Biochemist: The target is a MarR family transcriptional regulator from Eubacteriales, possibly just one domain of it. Its site is mostly helical, with some loop, and mixes hydrophobic and charged side chains.

The target sequence is MDRGGVTEELLKAAGRMRRVRLGALFPDISQGEFLALEVIYRYTLIQDKGSKICVSDLAKNMKIASSAVSRMLHTLEERGLISREVDRRDRRNTYVFLTEAGRQKHQDAVDTMDDFLKSVVNRMKEEDIRQLIVLWNELADIIDDELDSRTKGERR

The starting design, an 89-residue minibinder, is GEERKEELMRLWFEARDELIDIMADNVRRSFEEAEEEEEEEEGKWNFSLLEVIAYMALRGVYRKIKEGDLDEAAEIYRFLERLLRFLRQ

Folding the sequences together gives this model.
């Protein structure tokens, strides 16, 4: 086996997959807007369905400045996708939650992702897709084992 | 069992948080690039194919847990965990 050739081909394939971008599928929602909707949606999965997220927590989860988050939230509110509620006991706290339109916009983006992936899978044999999953897991396991083998003597 | 379901839900929450962190890094870089180029609009959708696959796998794990298909949920979770590790490198 040509060790250099196969290794180079693997790195090229991994790099190609990593660089594929799907932006053309989502012309009416930005990456930041989707992430904001997703983070707010995530809070609806907590046992208390009335759970709310404040603006500062949202900024922390999105790892961007609060001023940028506030501007984005203003746009989402103008589009009717979120609502704000000022804490009556402490007016410095503003809570954010999805409107019905916001939940639908989030779901539309998810449906677009799902439709695209199903279309791709339907163009391939099911056995090939299942084998791809198996091989991916095997490669990851081998990488972990090799890493453990090379670091085992240094730690214990 | 109920203990297995609870453990899978715990793992699911951890995976979701990790994926959100990965996606948030992309959003942060998009905002920084827009500021450097003096653009008035935030970055466009730049989630990669692999991030979308990871997101849909995350949703699939949750669905299978709720359906009671814990073996299938665990299989999808294992794929997701490895994909997230790859995305972090």
């Amino acid at each position: 086996m040509d060790r250099g050739g196969v290794t180079e081909e693997l790195l090229k394939a991994a790099g190609r997959m990593r660089r594929v971008r799907l932006g053309a599928l989502f012309p009416d929602i930005s990456q930041g807007e989707f992430l904001a909707l997703e983070v707010i949606y995530r809070y609806t999965l907590i046992q208390d369905k009335g759970s709310k997220i404040c603006v500062s927590d949202l900024a922390k989860n999105m790892k961007i400045a609060s001023s940028a988050v506030s501007r984005m939230l203003h746009t989402l509110e103008e589009r009717g996708l979120i609502s704000r509620e000022v804490d009556r006991r402490d007016r410095r706290n503003t809570y954010v939650f999805l409107t019905e339109a916001g939940r639908q916009k989030h779901q539309d983006a998810v449906d677009t992702m799902d439709d695209f992936l199903k279309s791709v899978v339907n163009r391939m044999k099911e056995e090939d897709i299942r084998q791809l999953i198996v091989l991916w897991n095997e490669l990851a396991d081998i990488i972990d084992d090799e890493l453990d083998s090379r670091t085992k003597g240094e730690r214990r | 069992g109920e203990e297995r379901k609870e453990e899978l839900m715990r793992l699911w929450f951890e995976a979701r948080d990790e994926l959100i962190d990965i996606m948030a890094d992309n959003v942060r870089r998009s905002f920084e690039e827009a500021e450097e180029e003096e653009e008035e609009e935030e970055g466009k959708w730049n989630f990669s194919l692999l991030e979308v696959i990871a997101y849909m796998a995350l949703r699939g794990v949750y669905r299978k847990i709720k359906e009671g298909d814990l073996d299938e949920a665990a299989e999808i979770y294992r794929f997701l965990e490895r994909l997230l590790r790859f995305l972090r490198q």

Structural biologist: Every structure and outcome here is computed, and no affinity is measured.

Biochemist: Does the first trial, Leu49Met with Phe79Gly, sacrifice binding strength?

Structural biologist: No, predicted strength is preserved, and the starting design stays. In binder helix 2, Met49 keeps leucine's contacts with the target's Met17, Val20 and Leu22, adding Phe116 and Leu117. In helix 3, Gly79 loses phenylalanine's packing against target Ile133 and Trp136. Gain and loss may cancel.

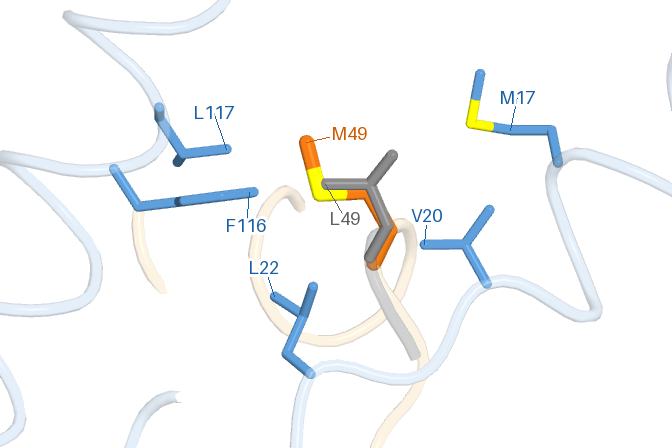
Leu49Met near Met17, Val20, Leu22, Phe116 and Leu117, with the old side chain gray, the new orange and target residues blue. Only one of the repeated predictions is pictured each time, with dashes for its possible hydrogen bonds; a bond that most other predictions lack is treated as absent in the text.

Biochemist: Is Arg78Pro with Leu83Val deleterious to binding?

Structural biologist: No, the pair is predicted to be neutral and is dropped. In binder helix 3, Arg78 only grazes target Asn137, while Leu83 rests against target Trp136. Neither replacement makes steady contact, suggesting these interactions are dispensable.

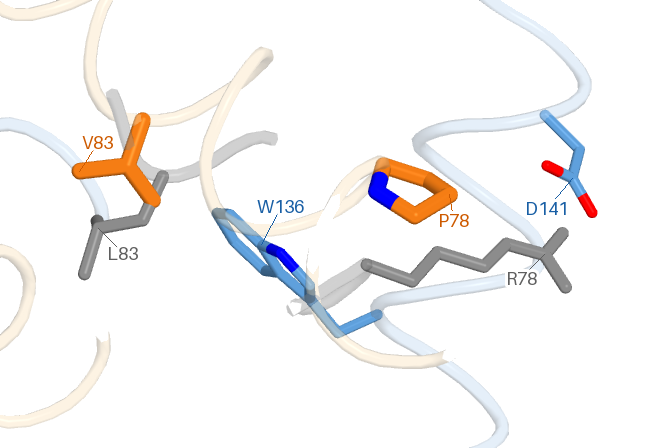
Leu83Val and Arg78Pro with target Trp136 and Asp141.

Biochemist: Does Glu42Asp with Met56Leu improve binding, or is it a liability?

Structural biologist: Neither in the prediction, so it isn't kept. The binder's loop residue 42 goes from no steady contact to brushing target Ser30. In helix 2, Leu56 loses target Val110 but still covers Met113, Asp114 and Leu117, which may be enough.

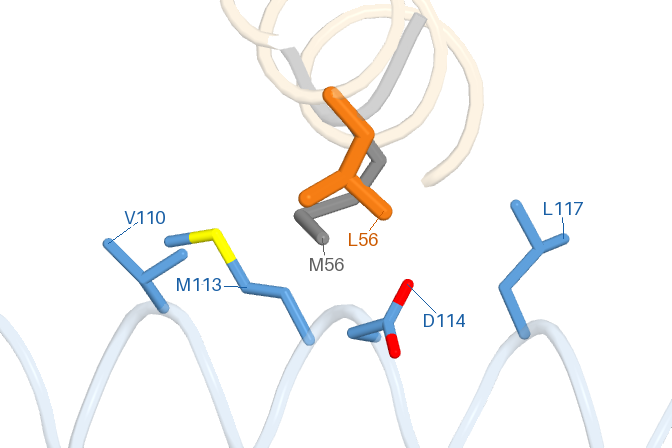
Met56Leu with target Val110, Met113, Asp114 and Leu117.

Biochemist: Could Trp45Glu with Asn46Gly give the binder a tighter hold?

Structural biologist: Yes, a tighter predicted hold, making this the best design so far. In the binder's loop, Trp45 packs against target residues including Phe26, Phe34 and Met113, and Asn46 has a backbone hydrogen bond with target Gln31. Their replacements barely reach the target, while binder Phe47 picks up target Phe26 and Ser30. A less bulky, more flexible loop may settle better, but neither substitution can be credited alone.

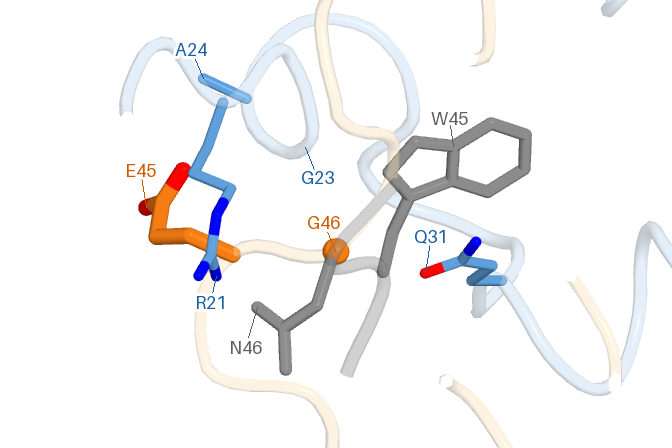
Trp45Glu and Asn46Gly, with the old binder laid onto the new pose, near target Arg21, Gly23, Ala24 and Gln31.

Biochemist: Does adding Arg85Glu and Phe86Leu sacrifice strength?

Structural biologist: No, modelled strength holds, and the best design so far stands. Reversing the charge at 85, in binder helix 3, removes a salt bridge to target Asp144. Residue 86 goes from skimming target Arg18 to a backbone hydrogen bond with it, possibly compensating.

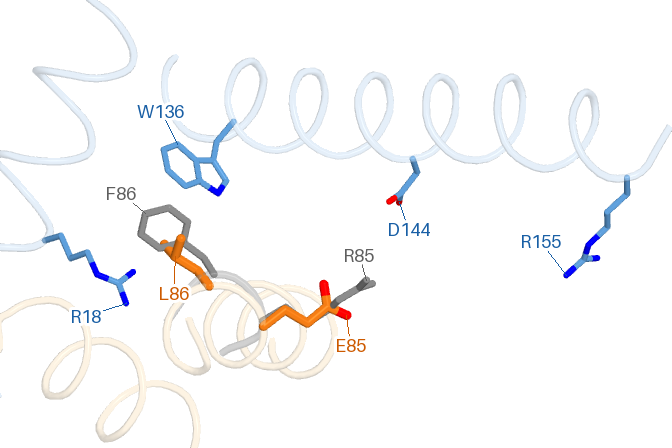
Phe86Leu and Arg85Glu with target Arg18, Trp136, Asp144 and Arg155.

Biochemist: Is Gly46Asp with Leu50Glu deleterious?

Structural biologist: Yes, it is predicted to be deleterious and is discarded. The binder's loop residue Asp46 replaces glycine's faint contacts with packing on target Arg21 and a hydrogen bond to target Gly23's backbone. In helix 2, Glu50 packs against target Arg18, where leucine grazes Met17 and Arg18. These added contacts don't explain the decline. Lost loop flexibility, or the cost of stripping water from carboxylates, might.

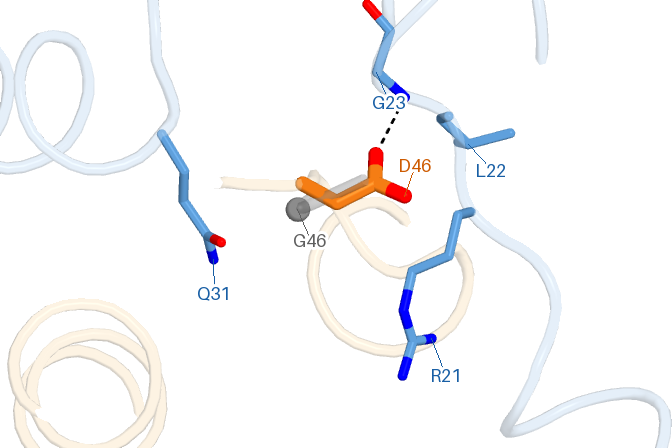
Gly46Asp with target Arg21, Leu22, Gly23 and Gln31.

Biochemist: Does Arg16Gln with Phe31Val help, or is it a liability?

Structural biologist: Neither, by prediction, so we leave it behind. In binder helix 1, Gln16 replaces a like-charge encounter with target Arg42 with a hydrogen bond. However, the smaller Val31 gives up phenylalanine's packing against target Ile64 and Met72, perhaps offsetting that.

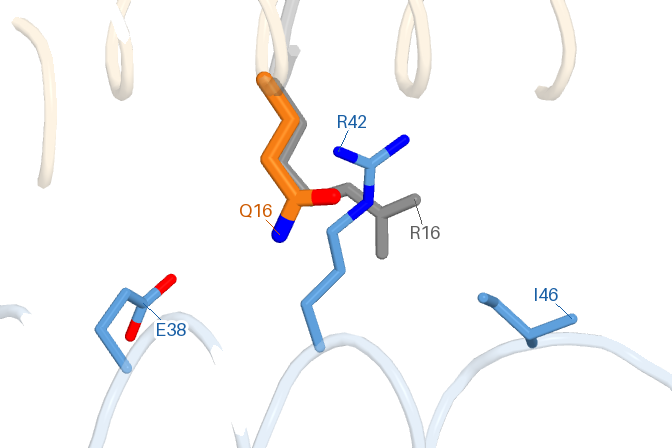
Arg16Gln with target Glu38, Arg42 and Ile46.

Biochemist: Could Arg16His with Asp17Glu tighten the hold?

Structural biologist: Yes, the modelled hold is tighter, and this becomes the best design so far. In binder helix 1, His16 hydrogen-bonds to both Glu38 and Arg42 of the target, while Glu17 loses aspartate's salt bridge to Arg42. Nearby, binder Trp12 gains contact with target Leu45. Histidine can donate and accept hydrogen bonds, which plausibly suits this oppositely charged pair, though its contribution isn't isolated.

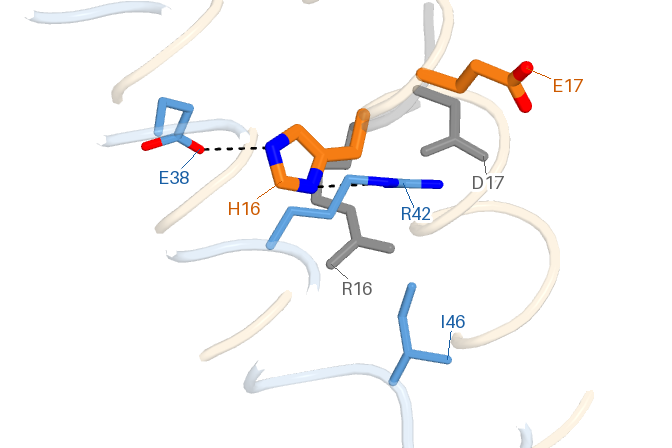
Arg16His and Asp17Glu with target Glu38, Arg42 and Ile46.

Biochemist: Do Trp12Phe and Phe47Tyr cost any strength?

Structural biologist: No, computed strength is similar, and neither is retained. In binder helix 1, Phe12 still meets target Leu45. In the loop, Tyr47 trades target Met113 for Phe26 and adds hydrogen bonds with Gln31, but binder His16 loses its bond to target Arg42.

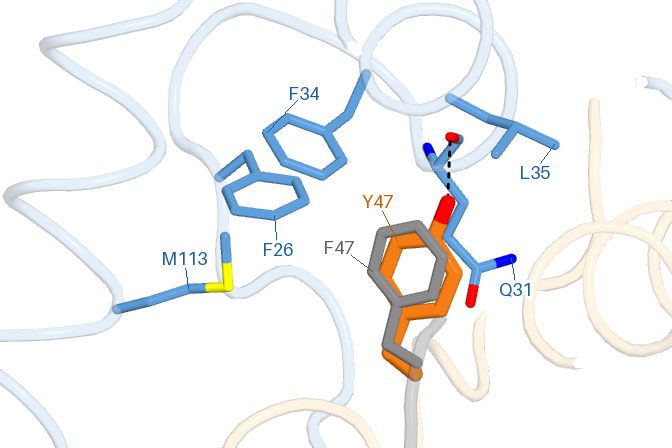
Phe47Tyr with target Phe26, Gln31, Phe34, Leu35 and Met113.

Biochemist: Is Asp25Asn with Phe86Tyr harmful to binding?

Structural biologist: No, it is neutral in the model and isn't adopted. Removing the charge at 25, in binder helix 1, breaks a salt bridge to target Lys63, apparently at little cost. Either ring at 86 only brushes target Arg18.

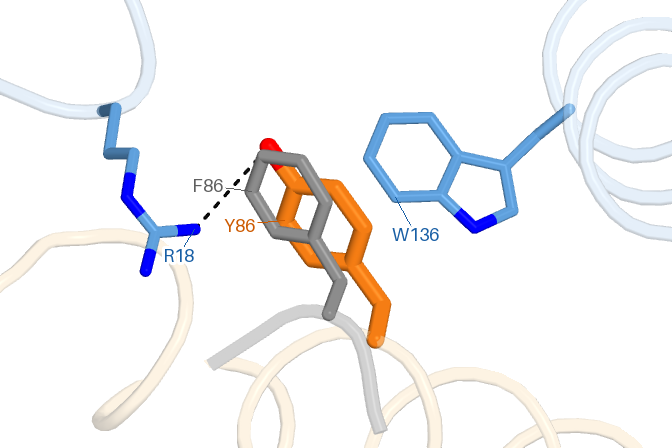
Phe86Tyr with target Arg18 and Trp136.

Biochemist: Is Glu18Asp with Phe47Tyr an improvement or a liability?

Structural biologist: Neither is predicted, so the best design so far stays. Neither acid at 18, in binder helix 1, makes steady contact. Tyr47 again hydrogen-bonds with target Gln31, so two trials suggest its hydroxyl offers little net benefit.

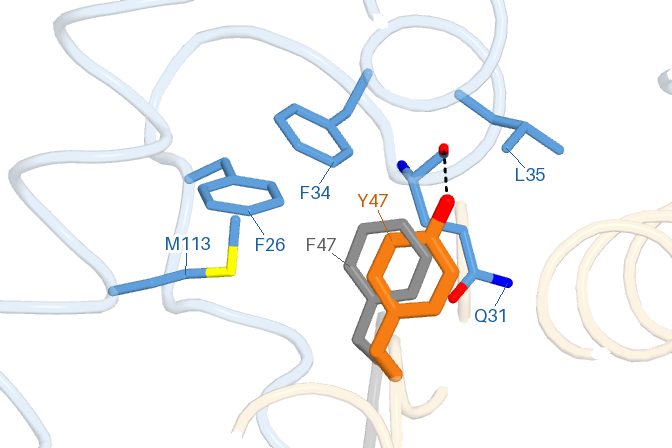
Phe47Tyr with target Phe26, Gln31, Phe34, Leu35 and Met113.

Biochemist: Could Glu45Tyr with Glu51Leu give a firmer grip?

Structural biologist: No, the predicted grip stays similar, and both are dropped. The binder's loop residue 45 loses a backbone hydrogen bond with target Gly23, and its new ring only grazes Arg21 and Gln31. In helix 2, Leu51 loses glutamate's faint contact with those two. Neither finds a hydrophobic surface to cover.

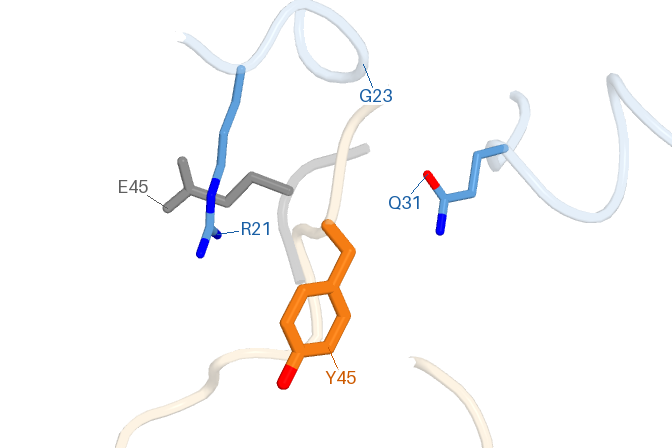
Glu45Tyr with target Arg21, Gly23 and Gln31.

Biochemist: Does Ile53Leu with Phe79Leu sacrifice strength?

Structural biologist: No, expected strength is preserved, though nothing carries forward. In binder helix 2, Leu53 packs against target Leu117 as isoleucine does. Residue 79 loses only a marginal contact with target Trp136.

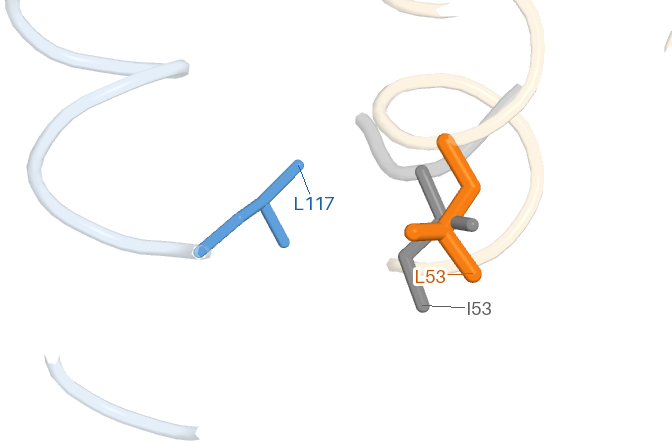
Ile53Leu with target Leu117.

Biochemist: Is Ile53Val with Phe86Met deleterious?

Structural biologist: No, it is computed to be neutral and is set aside. The binder's shorter Val53 still reaches target Leu117, and Met86 merely loses a glancing contact with target Arg18.

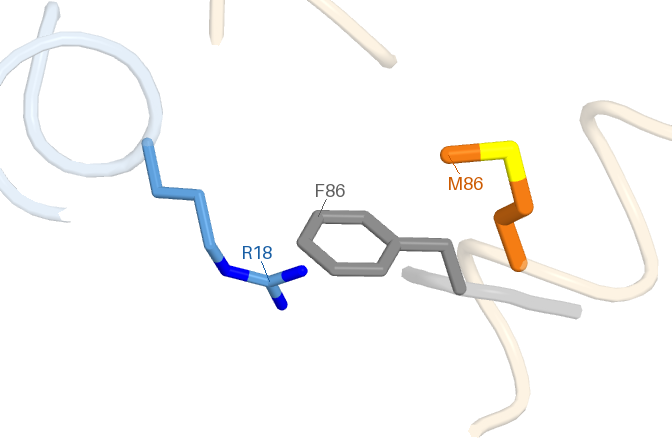
Phe86Met with target Arg18.

Biochemist: Does Glu17Asp with Leu49Phe improve binding or impair it?

Structural biologist: Neither, in the prediction, so it isn't kept. Binder Asp17 restores the salt bridge to target Arg42. Phe49 keeps its backbone hydrogen bond with target Val20 and adds packing against Met17, Phe116 and Leu117. The contacts don't explain the lack of gain.

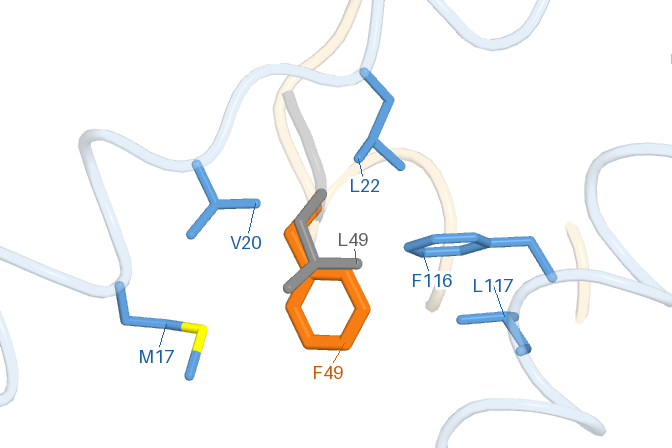
Leu49Phe with target Met17, Val20, Leu22, Phe116 and Leu117.

Biochemist: Which design is best overall?

Structural biologist: The one carrying Arg16His, Asp17Glu, Trp45Glu and Asn46Gly. Its predicted binding is far better than the starting design's, and its interface is confidently modelled.

Its sequence is GEERKEELMRLWFEAHEELIDIMADNVRRSFEEAEEEEEEEEGKEGFSLLEVIAYMALRGVYRKIKEGDLDEAAEIYRFLERLLRFLRQ

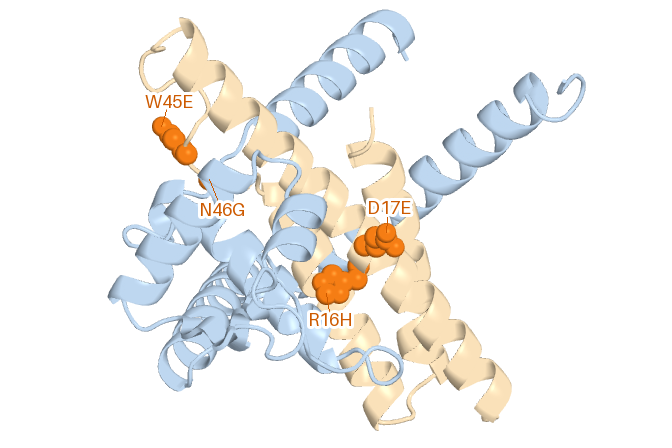
The final complex, with the target pale blue, the binder pale orange and side chains that differ from the start as orange spheres.

Biochemist: What does this target want from a binder?

Structural biologist: The predictions favor hydrophobic side chains at binder positions 49, 52, 53 and 56, against target Val20, Leu22, Met113 and Leu117, with some latitude in size at 49, 53 and 56. An aromatic ring at 47 covers target Phe34, while backbone hydrogen bonds tie binder residues 45, 47 and 49 to the target's loop. Binder Tyr55 bonds to target Glu38, and Ile20, Met23 and Val27 add helix 1 packing, though those four are never varied.

Facing target Glu38 and Arg42, the predictions favor a hydrogen-bonding histidine at binder position 16, and in the loop, Glu45 with a flexible Gly46. Binder positions 79 and 86 seem tolerant. Avoid the original Trp45 and Asn46 pairing, and Asp46 together with Glu50. Since substitutions come in pairs, preferences for single residues remain inferences.